The binder covered a patch of bacterial arsenate reductase where several loops meet neighbouring helices. The surface was polar and rich in positive charge, with several arginines and a lysine alongside a cysteine, a serine and a few hydrophobic side chains.

Target sequence: MTVSILHNPRCSKSRATLALLDEHDVKVDVILYLEDTPSVDELKSIISKLGIEAHELIRFNESVAGDLGIKTTDERSQQEWIELMVNNPILIERPVVISSDKAAIGRPPENVLDII

Starting minibinder, 81 residues: SLEALIQRIYALIDRKAGEIPEEIAWQFEEPAGELMEETLRVAPTREGFAREFRRRLRVTDPDAILYHRRVFNAILEVFDQ

Backbone model:
Amino acid sequence: MTVSILHNPRCSKSRATLALLDEHDVKVDVILYLEDTPSVDELKSIISKLGIEAHELIRFNESVAGDLGIKTTDERSQQEWIELMVNNPILIERPVVISSDKAAIGRPPENVLDII
Amino acid sequence: SLEALIQRIYALIDRKAGEIPEEIAWQFEEPAGELMEETLRVAPTREGFAREFRRRLRVTDPDAILYHRRVFNAILEVFDQ
């Protein structure tokens, strides 16, 4: 079974999730999303697989969020939130593990076991 | 290589998981990692790194200080191996 991971090597949960997948012999395609950012369409697909609203994937405590003046209470369209994340990928919550039909946020890392 | 050194530092940090509240790690992992990696690039020796890291560190938030100190100590521990 092969999955993709939106990975940030600086993030402890991202490292723990990758280690957990390796421990379960899951073949992983590692996407360093800060350098190789998903397109708008790809992120739409991921959010759909996660079963969440787009704003729920945003890391609002990032300094970039403050610089942009965005808050959890802002009313924006799904498209606007997705474009913000694509243009500012540090805002994307990580890790995200994606299979063919499902996705999970590895917080805690064990959440990804539900989709492998 | 520098990547291998960085991976050893992160492995050490991860073995000590739970010493820092999750909310602090969540907030400061990115800026602390960036500072560490850039400082190692310019000063890859124990003494050079220690001096340069302290020179570059510009945080006053107690939680940021706590997290950056954890990173710093892990780096020094790896150098001492």

Every structure and binding effect described here was predicted by computation, not measured.

At the start, binder helix 1 laid Y10 against target R10 and R15 and paired D14 with target R15. Helix 2 supplied the rest of the interface through E22, W26, E29, E30, E34 and E37. Each variant was built on the best design so far, called the baseline, and compared with it.

## Variant 1: E29→R

E29→R was expected to reduce affinity sharply. In the baseline, binder E29 rested against target C11 and S12 and hydrogen bonded to S12, including its backbone. With arginine there, the binder could not be placed reliably. A carboxylate can accept a hydrogen bond from a backbone NH, whereas an arginine side chain cannot, and the positive surroundings probably made matters worse. E29 stayed.

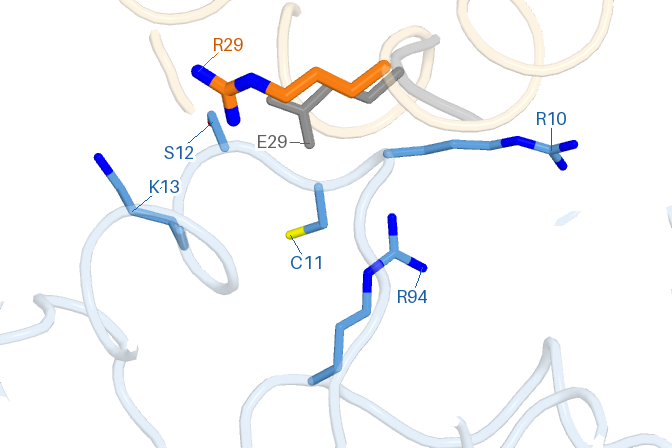
E29→R laid onto the baseline pose near target C11, S12 and R94, with the old side chain gray, the new one orange and target residues blue. Only one of the repeated predictions is pictured each time, with dashes for its possible hydrogen bonds; the discussion ignores those that don't recur across predictions.

## Variant 2: E30→F

A large reduction in affinity was also expected from E30→F, which was discarded. Binder E30 had formed a hydrogen bond with target N8 and a salt bridge with target R10 while touching target I90. The variant gave no dependable model of the complex. Phenylalanine might suit an isoleucine neighbour, but it could replace neither polar interaction.

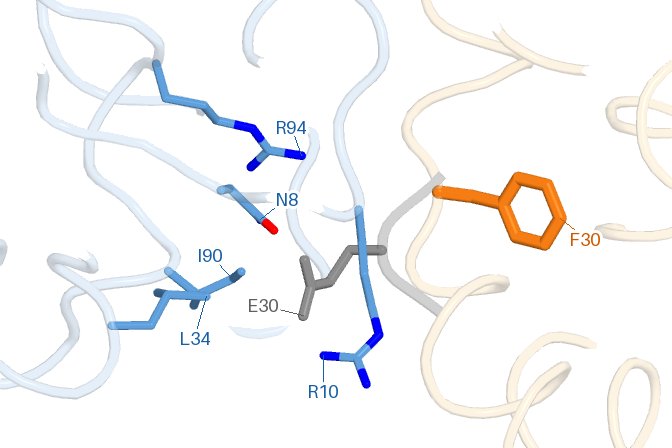
E30→F among target N8, R10, L34, I90 and R94.

## Variant 3: E30→M

At the same position, E30→M was expected to reduce affinity. Methionine lay against target R10, but the salt bridge was gone, as were the contacts with target N8 and I90. Elsewhere, binder E29 gained a salt bridge to target R94 but stopped packing against S12, and binder W26 lost its hydrogen bond to target E93. A flexible, neutral chain apparently fitted without making up for the carboxylate, so E30 remained.

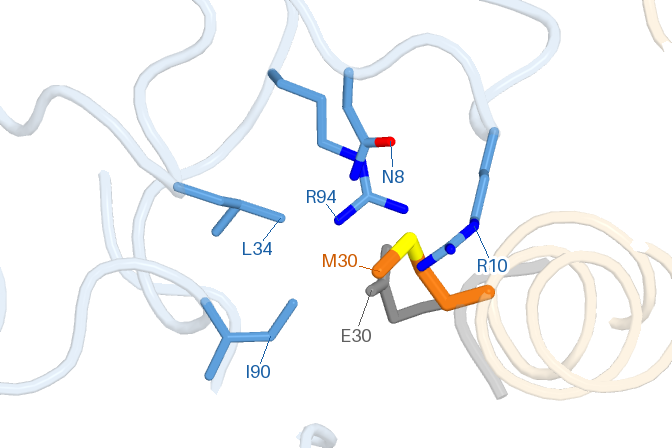
E30→M beside target N8, R10 and I90.

## Variant 4: D14→W

On helix 1, D14→W was expected to reduce affinity greatly and was dropped. It removed the acid that paired with target R15, and no trustworthy binding arrangement emerged. The lost charge, the bulk of the indole ring, or both could have been responsible.

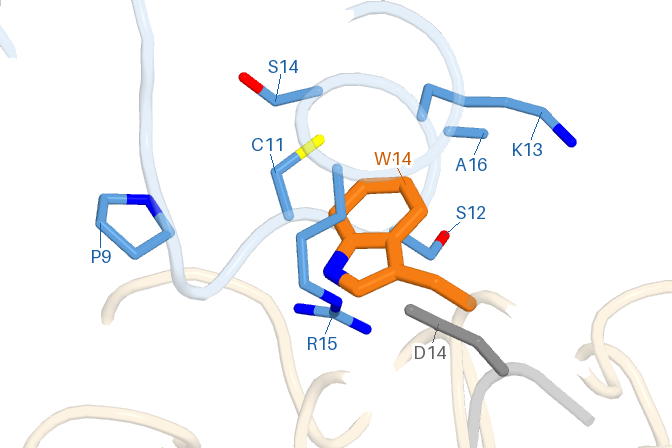
D14→W overlaid on the baseline pose, with target P9, S12, K13 and R15.

## Variant 5: W26→D and G33→Y

Together, the helix 2 mutations W26→D and G33→Y were expected to leave affinity about the same. Binder W26 had packed against target R59 and N61 and hydrogen bonded to target E93. Aspartate kept the backbone hydrogen bond to R59 and exchanged the other contacts for salt bridges to target R59 and R107 and a hydrogen bond to N61.

Binder Y33 leaned on target R10, which glycine had only grazed, and binder Y10 picked up target P9. The mutations might have been individually neutral or might have cancelled out. Neither was adopted from this variant.

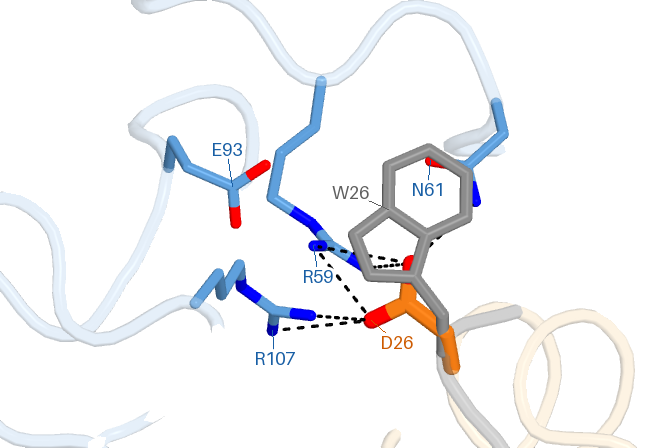
W26→D with target R59, N61, E93 and R107.

## Variant 6: E29→D

Shortening an acid with E29→D was expected to reduce affinity. Aspartate preserved the hydrogen bonds to target S12 and the contact with C11, but no longer packed against S12. Binder E30 also lost target I90 and gained a salt bridge to target R94. Reach therefore seemed to matter as well as charge, and glutamate was retained.

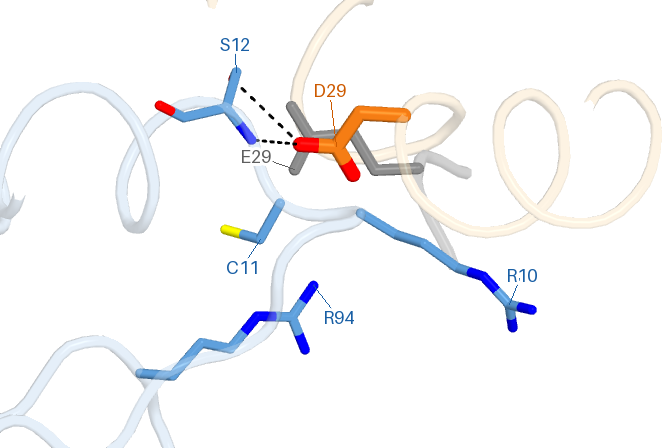
E29→D next to target R10, C11, S12 and R94.

## Variant 7: Y10→D and E22→K

Expected affinity was much reduced when Y10→D was combined with E22→K. Binder Y10 had packed against target R10 and R15, while binder E22 lay along target K13 and formed salt bridges with K13 and R107. The variant had no reliable placement and was set aside. Removing the ring and pointing a lysine at positive residues were both plausible costs, but they could not be separated.

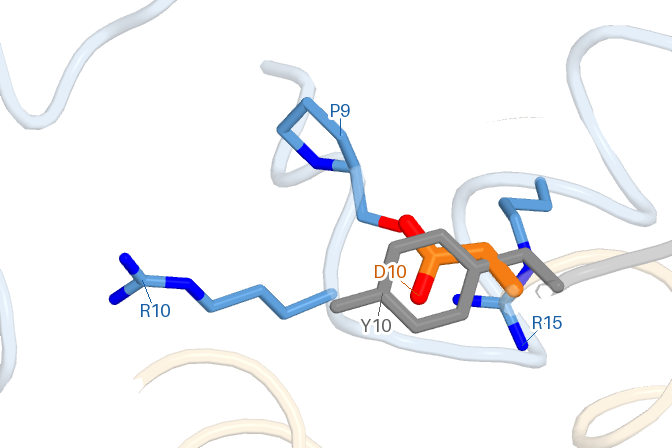
Y10→D superimposed on the baseline pose near target P9, R10 and R15.

## Variant 8: E34→L

E34→L, on helix 2, was expected to enhance affinity. The old glutamate had touched target R10 without forming a salt bridge. Leucine kept that contact, and binder E37, already paired with R10 by charge, now packed against it too. Arginine has a hydrocarbon stem beneath its charged tip, so a nonpolar neighbour may have served better than an unpaired acid. This variant became the baseline.

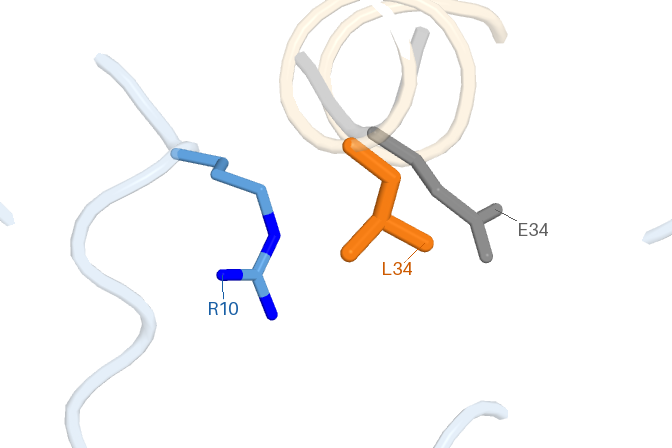
E34→L beside target R10.

## Variant 9: Y10→T and Q27→S

The pair Y10→T and Q27→S was expected to reduce affinity severely and was not kept. Binder Y10 had rested on target R10 and R15, whereas Q27 on helix 2 only brushed target N61. The new contacts could not be modelled with confidence. Losing the tyrosine ring seemed the likelier cause, although neither mutation was tested alone.

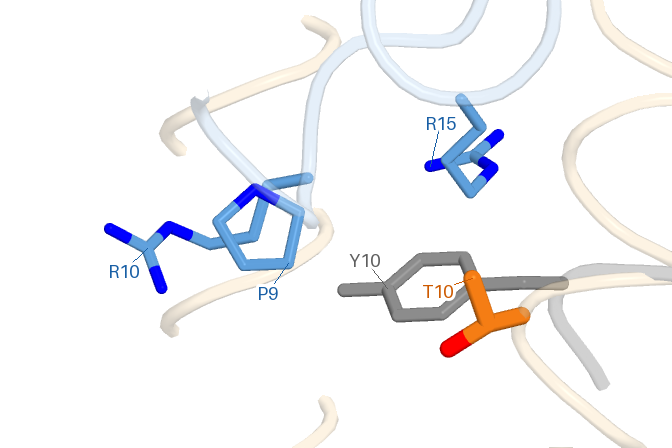
Y10→T placed on the baseline pose, with target P9, R10 and R15.

## Variant 10: Y10→F and G33→A

Reduced affinity was expected for Y10→F with G33→A. Phenylalanine still met target R10 and R15, and alanine made fuller contact with R10 than glycine had, but binder E29 lost its packing against target S12. Either the missing hydroxyl or the added methyl could have disturbed the fit. The baseline stood.

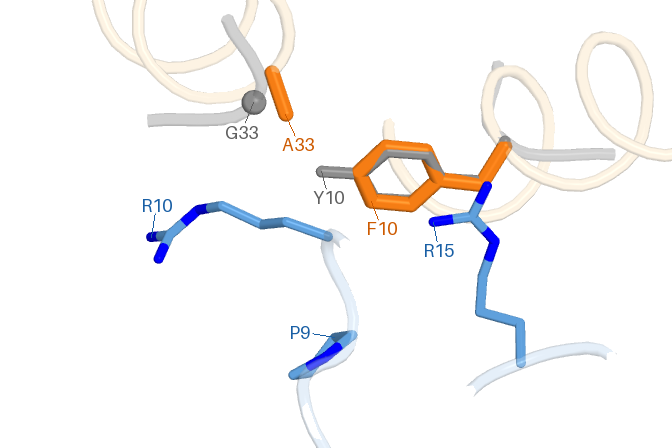
Y10→F and G33→A near target P9, R10 and R15.

## Variant 11: E30→N

With E30→N, the expected reduction in affinity was large. Baseline E30 hydrogen bonded to target N8, packed against target R10 and I90, and formed a salt bridge with R10. Asparagine, which is shorter and uncharged, yielded no convincing complex. Polarity alone appeared insufficient, and E30 was kept.

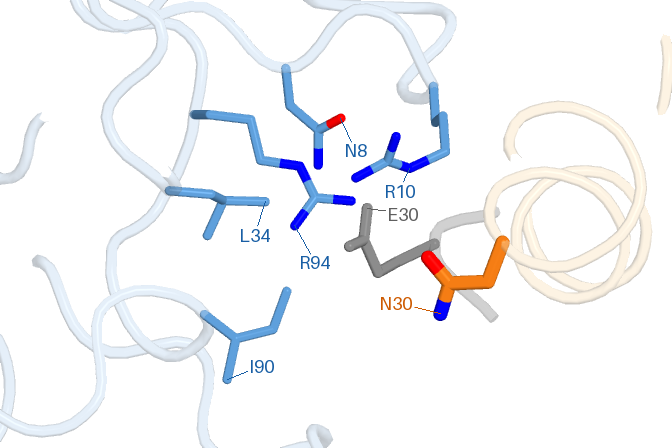
E30→N with target N8, R10, I90 and R94.

## Variant 12: E30→W and G33→W

Introducing both E30→W and G33→W was expected to reduce affinity drastically. The binder lost the carboxylate that engaged target N8 and R10, gained a large ring where glycine had scarcely reached R10, and had no dependable placement. The result matched the other losses of E30, so it said little about position 33. Both mutations were dropped.

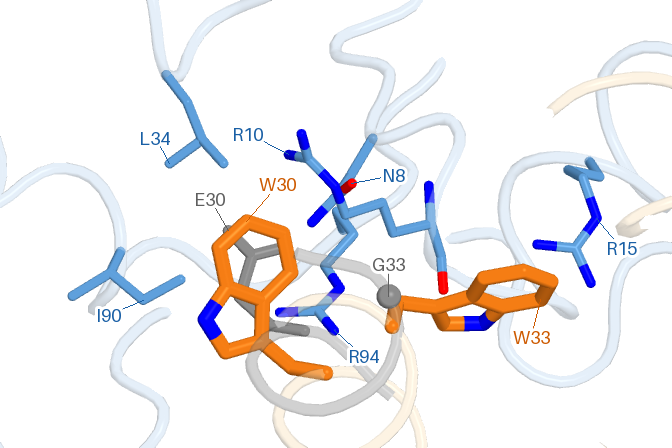
E30→W and G33→W among target N8, R10, R15 and I90.

## Variant 13: G33→V

On its own, G33→V was expected to reduce affinity. Valine turned a glancing contact with target R10 into packing, and new salt bridges joined binder E29 to target R15 and binder E30 to target R94. However, E30 lost its contact with target I90. The branched side chain may have nudged helix 2 out of its preferred position, at a cost the added contacts did not repay. Glycine stayed.

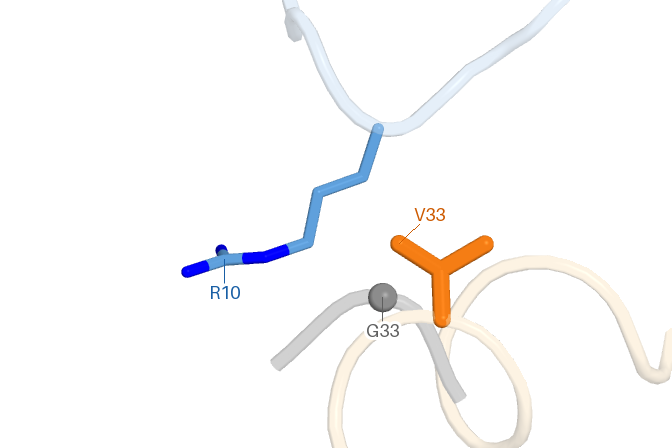
G33→V beside target R10.

## Variant 14: W26→D

Made alone, W26→D was expected to enhance affinity. Aspartate gave up the tryptophan's packing against target R59 and N61 and its hydrogen bond to target E93. It kept the backbone hydrogen bond to R59 and formed salt bridges with target R59 and R107, while binder E22 lost its own bridge to R107.

A small acid probably suited these arginines better than an indole. The result also suggested that G33→Y had masked a benefit in variant 5, although that variant lacked binder L34. D26 joined L34 in the baseline.

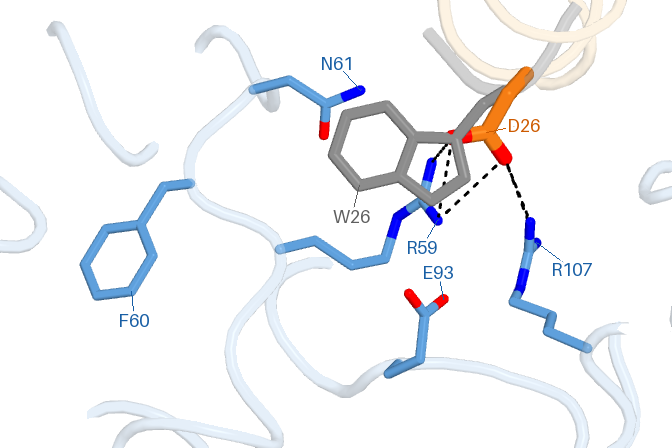
W26→D among target R59, F60, N61, E93 and R107.

## Variant 15: Q27→R and R70→F

Enhanced affinity was expected from Q27→R together with R70→F, and both were carried forward. Binder R27 only skimmed target N61, as glutamine had, and position 70 on helix 4 made no lasting target contact with either side chain. The contacts did not explain the gain, and neither mutation could be credited individually.

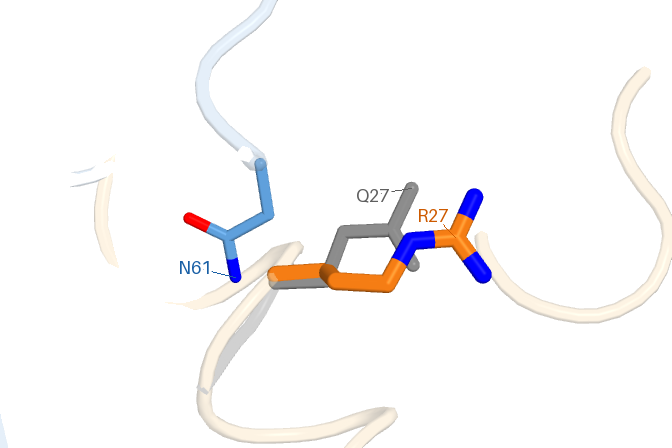
Q27→R near target N61.

## Variant 16: I6→R

I6→R left expected affinity essentially unchanged. Neither side chain at this helix 1 position made persistent contact with the target, which was consistent with the lack of effect. The baseline kept I6.

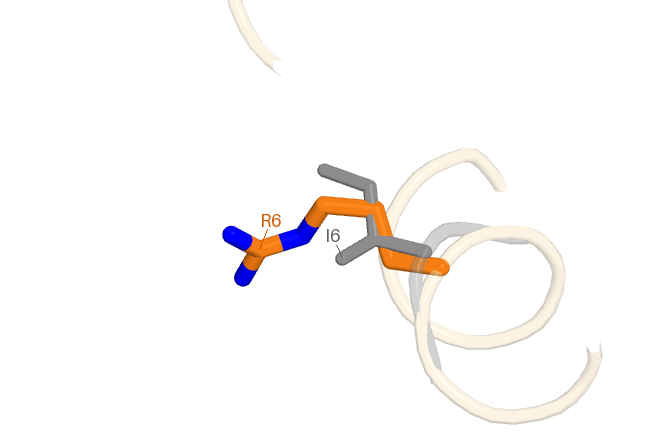
I6→R, with no target residue close enough to be drawn.

## The resulting design

The best design overall was variant 15, which carried W26→D, Q27→R, E34→L and R70→F. Together they were expected to enhance affinity greatly over the start, and the interface was modelled with confidence.

Final sequence: SLEALIQRIYALIDRKAGEIPEEIADRFEEPAGLLMEETLRVAPTREGFAREFRRRLRVTDPDAILYHRFVFNAILEVFDQ

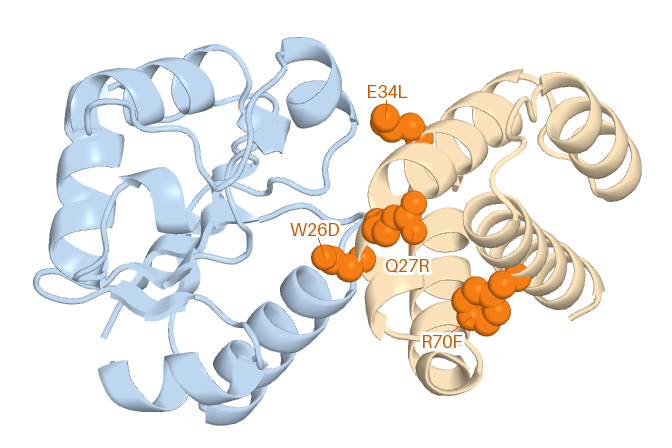
The whole final complex, with the target pale blue, the binder pale orange and the side chains that differ from the start as orange spheres.

The predictions favored a binder whose acids each had a specific partner. On helix 2, that meant glutamate at 29 against target C11 and S12, glutamate at 30 against target N8, R10 and I90, and aspartate at 26, which in the final model bridged target R59 and R107 and hydrogen bonded to N61. Binder D14, E22 and E37 paired with target R15, K13 and R10 respectively, although E22 was never changed alone and E37 was never changed at all.

Around target R10, the preferred binder residues were leucine at 34, glycine at 33 and, on evidence from double mutations only, tyrosine at 10. Binder R27 and F70 were favored as a pair, for no evident structural reason. The predictions argued against shortening the acid at 29 or reversing its charge, putting a neutral residue at 30, replacing D14 with a bulky aromatic, or adding bulk at 33 merely to gain contact.